Fitting a minibinder to a greasy helix with polar edges

How does a small protein cover an oily patch while also satisfying the polar groups around it? That is the problem posed by this site on the bacterial UPF0102 protein CSB21_02265. A helix displays aliphatic and aromatic side chains next to lysines, and the neighboring loops offer amides, acids and bare backbone.

The target sequence: MNFFNKGLKAERFASGFLKKKGYKILETNFSSKFGEIDIIAKESDILCFIEVKYRKNRDFGLPEEFVDLRKQKKIIKTALYYLFVKNQDNINIRFDIVAVEKDLKGNFKARLIRNGFEADIE

The starting binder, a 93-residue minibinder: MSRRERRQREAKGALKIIAFLIELMASSGNKAALAYRIGRELLKRILEILEEREERGLPPLSEEEEVKKAKEIALELVEELAPELKEAVEAYE

The two are predicted to dock like this:
């Protein structure tokens, strides 16, 4: 069963945004029993696991780049699994966030937050 | 099919043990680095076994044989690096 929503369009926009920033997109919507990662890409020699956050309205209590601890743990487990499935070793990794919003004209805007959270993998 | 893809298919048993270790260790706070370290060494040893068998003209391990071998290796590594988890790994089925 596929669920289409505004998040899917935001992820497509985020992919294009990242390409303009020099990222090489490797994979989108990687899933495991532990969770999902929206975008996996390389920036130079860094393997980046990217969460796309779409906001229609700003949250008063949370910054737009916030990823709660429970979600962080799911992303970390999924990234670990990805590294083994792809047999990746000796590679620098990073967890990035792309915050996506629509402006008043309905156009997407994005902001990149490199190193939005860290995992103690090394 | 690349050699990397071929070896990954042959290491399906190892990946099962690794997924179990991720669940046990990465869920327990700041043990992600330890899970990664154990998983990397486990995979390395299994791939070395598979490569050696191929060089000798032996058939690859079956998935069941690979899981059994991977569990043995995991027990050795856990006993050294995370002995509190030994009982949980022993119980894996």

All structures and outcomes here are computed, not measured, with changes in binding read from how a structure prediction model scores each variant's interface.

At the start, the binder's first helix lies against target F34, K77, L80, Y81 and F84, while its second reaches the loops around target D89 and I121. Every substitution is made in the binder, and each round builds on the best design so far and is compared with it.

Round 1. What does A35W do to an alanine in the second helix that only grazes target F84?

Result: The variant scores below the starting design and is dropped. The tryptophan finds no steady partner, and binder A19 and Y36 lose contact with target Y81 and I121, respectively, though small contacts form elsewhere. The bulky ring may shift the fit without adding useful surface.

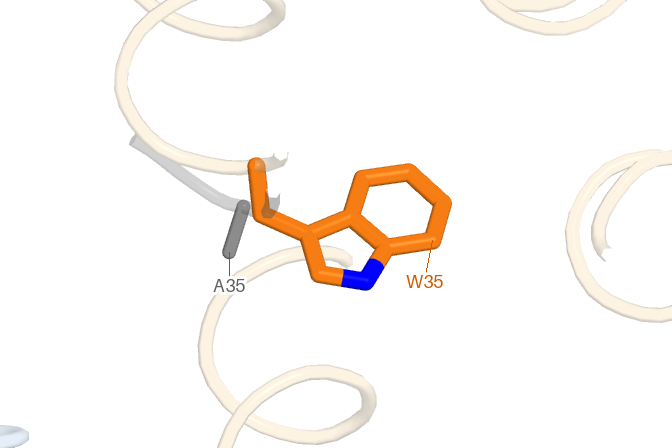
A35W, with no target residue near enough to draw; close-ups show the old side chain in gray, the new in orange and target residues in blue. The close-ups each come from a single predicted structure, whose polar contacts are dashed; the description keeps to bonds found in a majority of the models.

Round 2. How do A33L and R40H fare together? Binder A33 touches target I121 and shares a backbone hydrogen bond with D120. Binder R40 rests on target F84, hydrogen-bonds to N87 and the Q88 backbone, and forms a salt bridge with D89.

Result: The pair is inferior by the score and is discarded. The model cannot place this binder reliably, so the contacts offer no explanation, and neither substitution can be singled out.

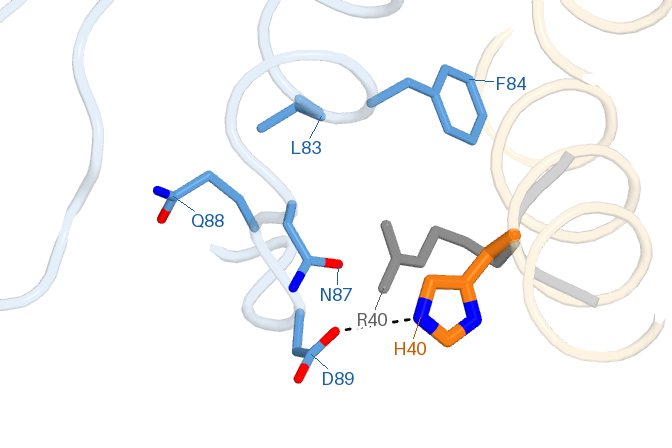
R40H beside target L83, F84, N87, Q88 and D89.

Round 3. What about R40W with L43K? Binder R40 has that same polar network around target D89, while L43 only brushes target F84 and N87.

Result: Predicted affinity is higher, and both substitutions carry forward. W40 lies across target L83, F84, N87, Q88 and D89, and K43 hydrogen-bonds to target N87 and the F84 backbone. A lysine plausibly suits the exposed carbonyls at the end of a helix better than leucine does, but this round cannot divide the credit.

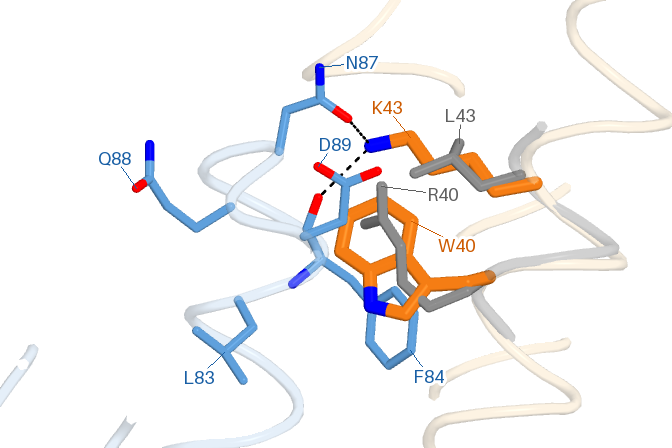
R40W and L43K with target L83, F84, N87, Q88 and D89.

Round 4. Where do Q8N and E23I lead? Binder Q8 now has only a marginal contact with target N87, and E23 touches target F34 while forming a salt bridge with K77.

Result: By the model, this variant is far less likely to bind, and it is set aside. N8 is as marginal as Q8, and I23 keeps the F34 contact but cannot pair with the lysine. The lost salt bridge is the likelier cause, though the two changes are not separated.

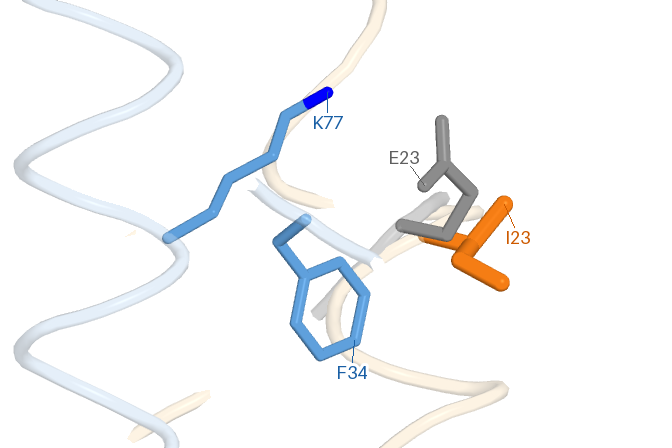
E23I next to target F34 and K77.

Round 5. What happens with Y36R? The tyrosine leans on target L80 and L83 and hydrogen-bonds to the N90 backbone.

Result: R36 scores above the tyrosine and joins the best design so far. It keeps both leucine contacts and hydrogen-bonds to the backbone of target I91 and I121. Arginine seems to serve both sides of the site's chemistry, with a hydrocarbon stem for the leucines and a polar tip for the loops.

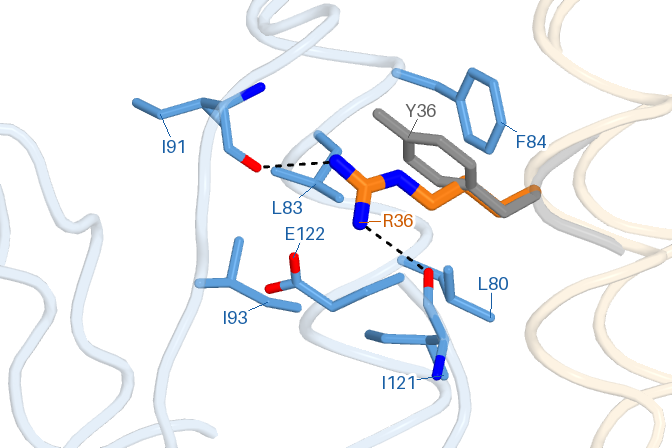
Y36R among target L80, L83, F84, I91 and I121.

Round 6. How does the binder respond to S27L, at a first-helix serine that hydrogen-bonds to target K77?

Result: Predicted affinity is much lower, so the serine stays. Leucine makes no lasting contact with the target. It cannot accept a hydrogen bond from the lysine, which suggests that a small polar group matters more here than added hydrophobic surface.

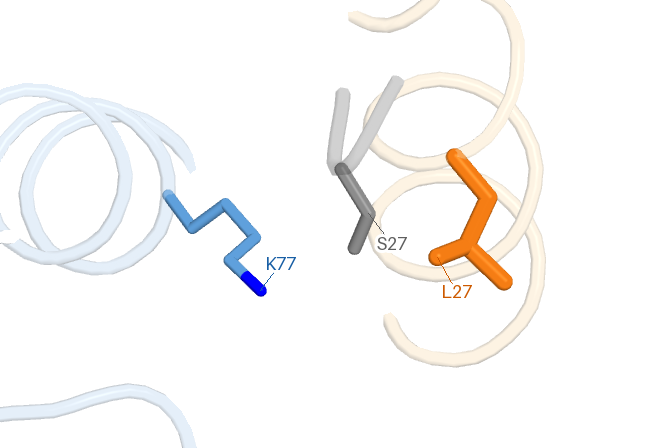
S27L beside target K77.

Round 7. Does E10R matter, reversing the charge of a first-helix residue with no steady target contact?

Result: The score is about level, and E10 is kept. The arginine also stays clear of the target, probably too far away for its charge to count.

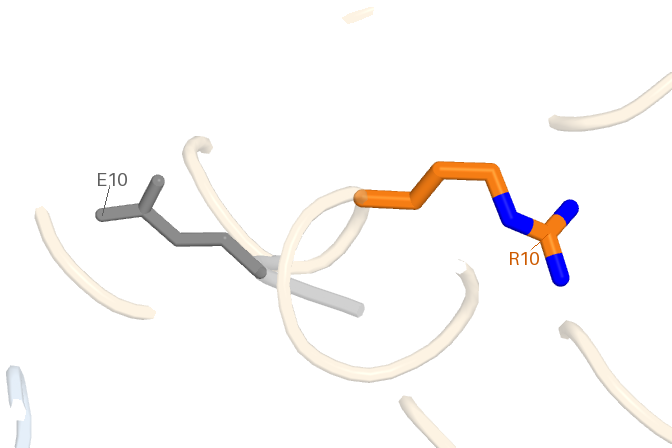
E10R, with the old binder laid onto the new pose and no target residue near enough to draw.

Round 8. What comes of A32Y, where the alanine, early in the second helix, touches target I121?

Result: The variant is superior by the score and becomes the best design so far. Y32 holds on to target I121 and also reaches I76 and L80. The ring appears to cover a hydrophobic patch that alanine is too short to span.

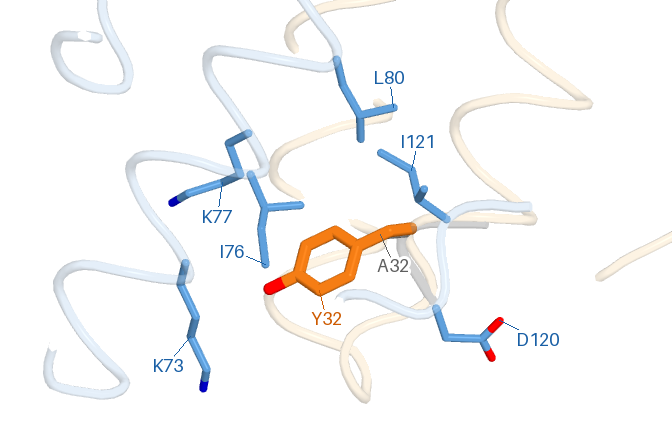
A32Y with target I76, L80, I121 and their neighbors.

Round 9. How does K43R compare, given the lysine's hydrogen bonds to target N87 and the F84 backbone?

Result: Predicted affinity is essentially unchanged, and K43 remains. Arginine keeps the bond to N87 but not the one to F84. Either long, positively charged donor seems adequate here.

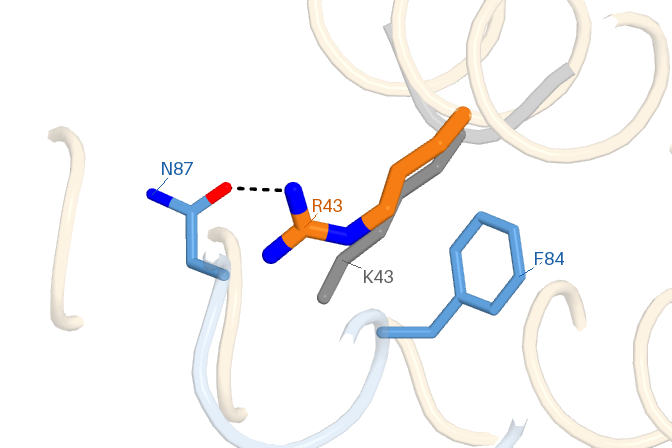
K43R near target F84 and N87.

Round 10. What is the effect of N30T with K43G? Binder N30, in the loop between the first two helices, skims target K73, while K43 bonds to target F84 and N87.

Result: The pair scores far below the best design so far and is not kept. T30 only grazes target D120, and G43 loses the lysine's hydrogen bonds. Binder Y32 shifts off target I121, and binder L15 and A19 lose their aromatic partners. Removing the lysine is a plausible cause, although glycine can also weaken a helix and the loop change may contribute.

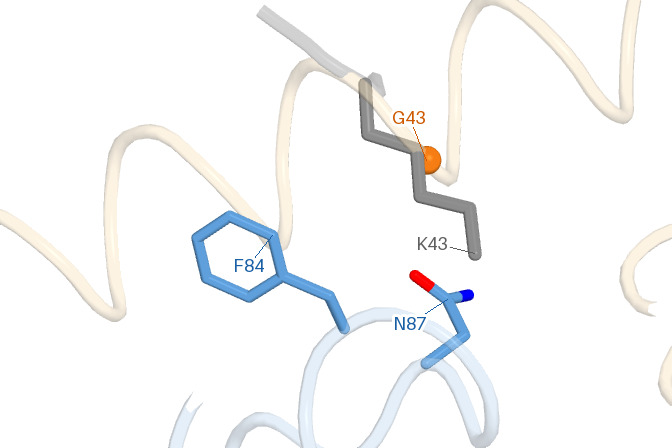
K43G near target F84 and N87.

Round 11. What does A33G change? The alanine now touches target I121 and E122, besides its backbone hydrogen bond with D120.

Result: The two designs score about the same, and A33 stays. Glycine gives up the nonpolar contacts but preserves the hydrogen bond, so the backbone probably does the useful work at this position.

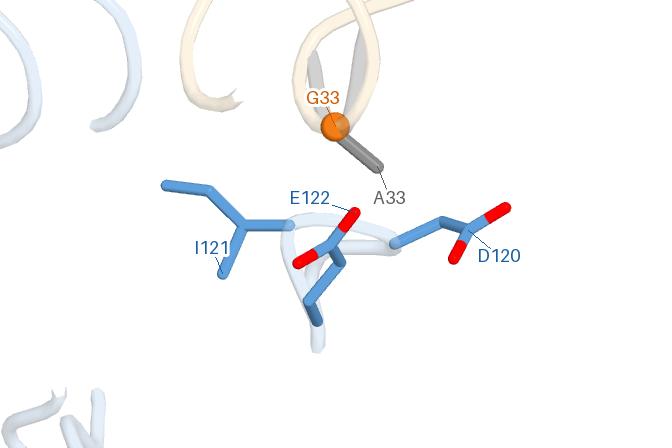
A33G alongside target D120, I121 and E122.

Round 12. How do A35N and K43A perform? Binder A35 sits at the fringe of target L80 and F84, and K43 hydrogen-bonds to target N87 and the F84 backbone.

Result: The variant is far inferior by the score and is dropped. With no dependable predicted arrangement, there are no new contacts to read. The loss echoes the earlier shortening of K43, but placing polar asparagine near a hydrophobic patch could also be responsible.

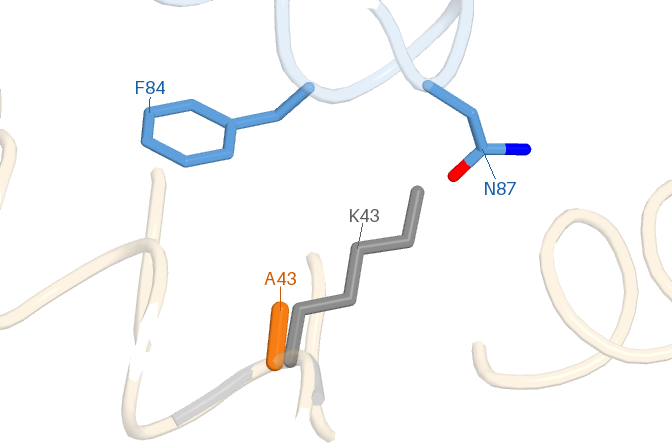
K43A near target F84 and N87, with the variant laid onto the earlier design's pose.

Round 13. What does W40R, a return to the starting residue, do now? The tryptophan covers target F84, N87, Q88 and D89.

Result: By the model, binding is about as likely as before, and W40 is retained. R40 forms a salt bridge with target D89 and hydrogen-bonds to N90 and the D89 backbone. Polar bonds apparently make up for the lost ring. This hints that L43K drove the gain in round 3, though the binder has changed since then.

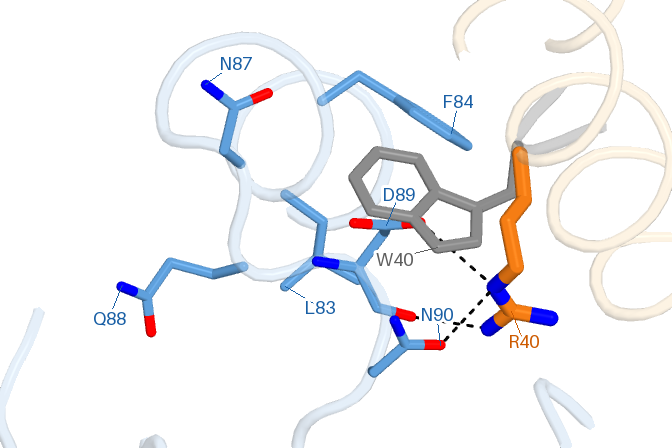
W40R with target F84, N87, Q88, D89 and N90.

Round 14. How about E23D, shortening the acid that touches target F34 and pairs with K77?

Result: Predicted affinity holds roughly steady, and E23 remains. Aspartate keeps both the F34 contact and the salt bridge. Alongside round 4, this suggests that charge matters more than length here.

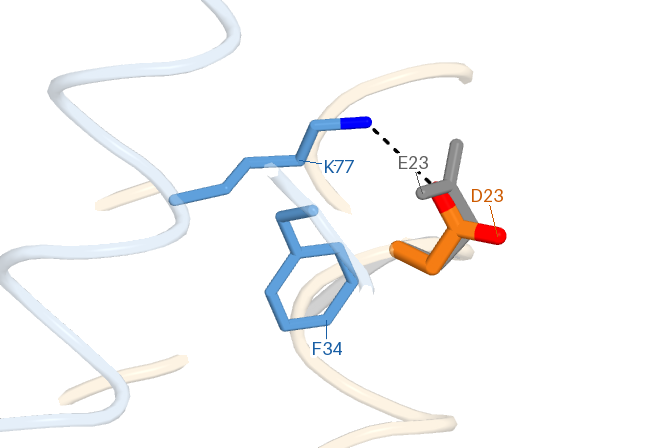
E23D next to target F34 and K77.

Round 15. What follows from I22V with A35K? Binder I22 nestles among target F34, K77, L80, Y81 and F84, while A35 lies just within reach of target L80 and F84.

Result: This pair is much less likely to bind, by the model, and is discarded. Its placement on the target is uncertain. Valine may underfill the center of the interface, or lysine may bring bulk and charge where neither fits, and the two cannot be told apart.

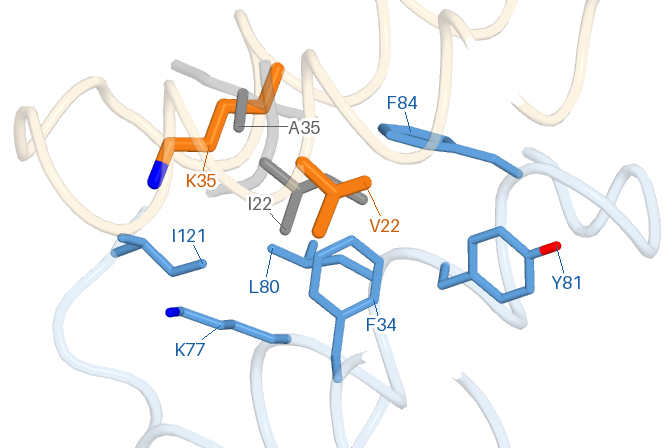
I22V and A35K with target F34, K77, L80, Y81, F84 and I121.

Round 16. What does Y32W do, enlarging the ring that covers target I76, L80 and I121?

Result: It scores on a par with tyrosine, which is kept. W32 additionally reaches target K73 and K77, but binder A26 loses K77 and binder W40 loses target Q88. The larger ring seems to redistribute contact without a net benefit.

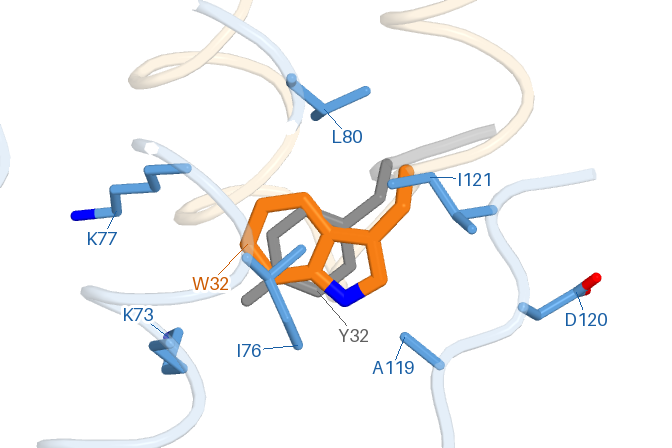
Y32W among target K73, I76, K77, L80 and I121.

Round 17. How does I18M fare, at a first-helix isoleucine resting against target F84?

Result: The score hardly moves, and I18 stays. Methionine also meets target F84, and binder A14 and L42 gain contact with that ring as I22 and W40 lose it. Either hydrophobic side chain appears to serve.

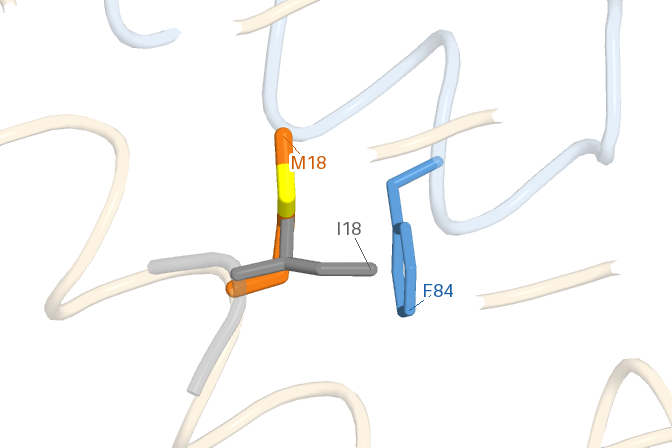
I18M against target F84.

Round 18. What is the outcome of A26G, where the alanine's methyl group sits against target K77?

Result: Predicted affinity is far lower, and the alanine is kept. Glycine makes only faint contact with K77. The likely cost is the lost packing together with a floppier helix near binder E23 and S27, whose side chains engage the same lysine.

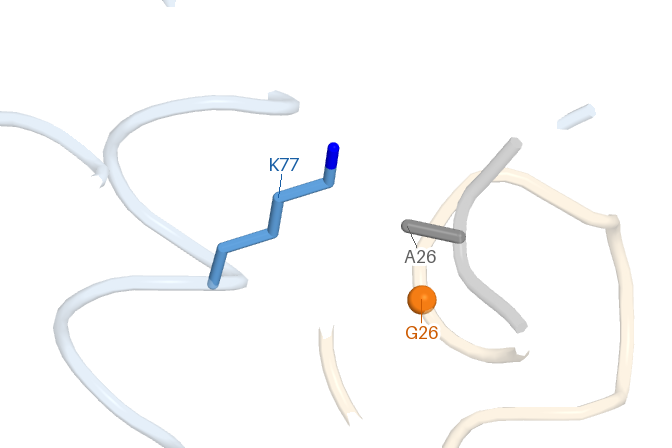
A26G beside target K77.

The best design overall is the one from round 8, carrying A32Y, Y36R, R40W and L43K. It scores far above the starting design, and the model is confident in its interface.

Its sequence: MSRRERRQREAKGALKIIAFLIELMASSGNKYALARRIGWELKKRILEILEEREERGLPPLSEEEEVKKAKEIALELVEELAPELKEAVEAYE

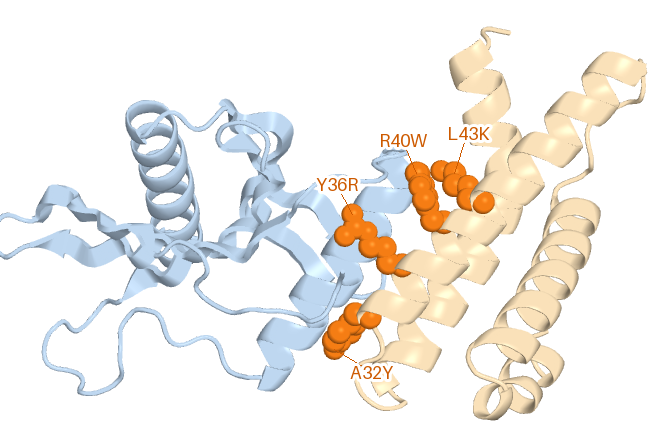
The whole final complex, with the target in pale blue, the binder in pale orange and the side chains that differ from the start as orange spheres.

What does this target want from a binder? The predictions favor a hydrophobic center with well-matched polar edges. Binder L15, I18, A19 and I22 cover the target's aromatic patch of F34, Y81 and F84, with methionine also acceptable at 18. An aromatic ring at binder position 32, tyrosine or tryptophan, spans target I76, L80 and I121. Next to it, a small residue at 33 keeps the backbone bond to target D120.

At the edges, the model prefers to meet target K77 with an acid at binder position 23, alanine at 26 and serine at 27. It favors arginine at 36, crossing target L80 and L83 to reach the I91 backbone, and lysine or arginine at 43 for target N87. Binder position 40 can face target D89 with either tryptophan or arginine.

The clearest things to avoid, by these predictions, are glycine at binder position 26, leucine at 27 and tryptophan at 35, where every replacement for alanine appears in a lower-scoring design. Removing the acid at 23, shortening 22 or 43, and enlarging 33 also look risky, though each of those warnings rests on paired substitutions.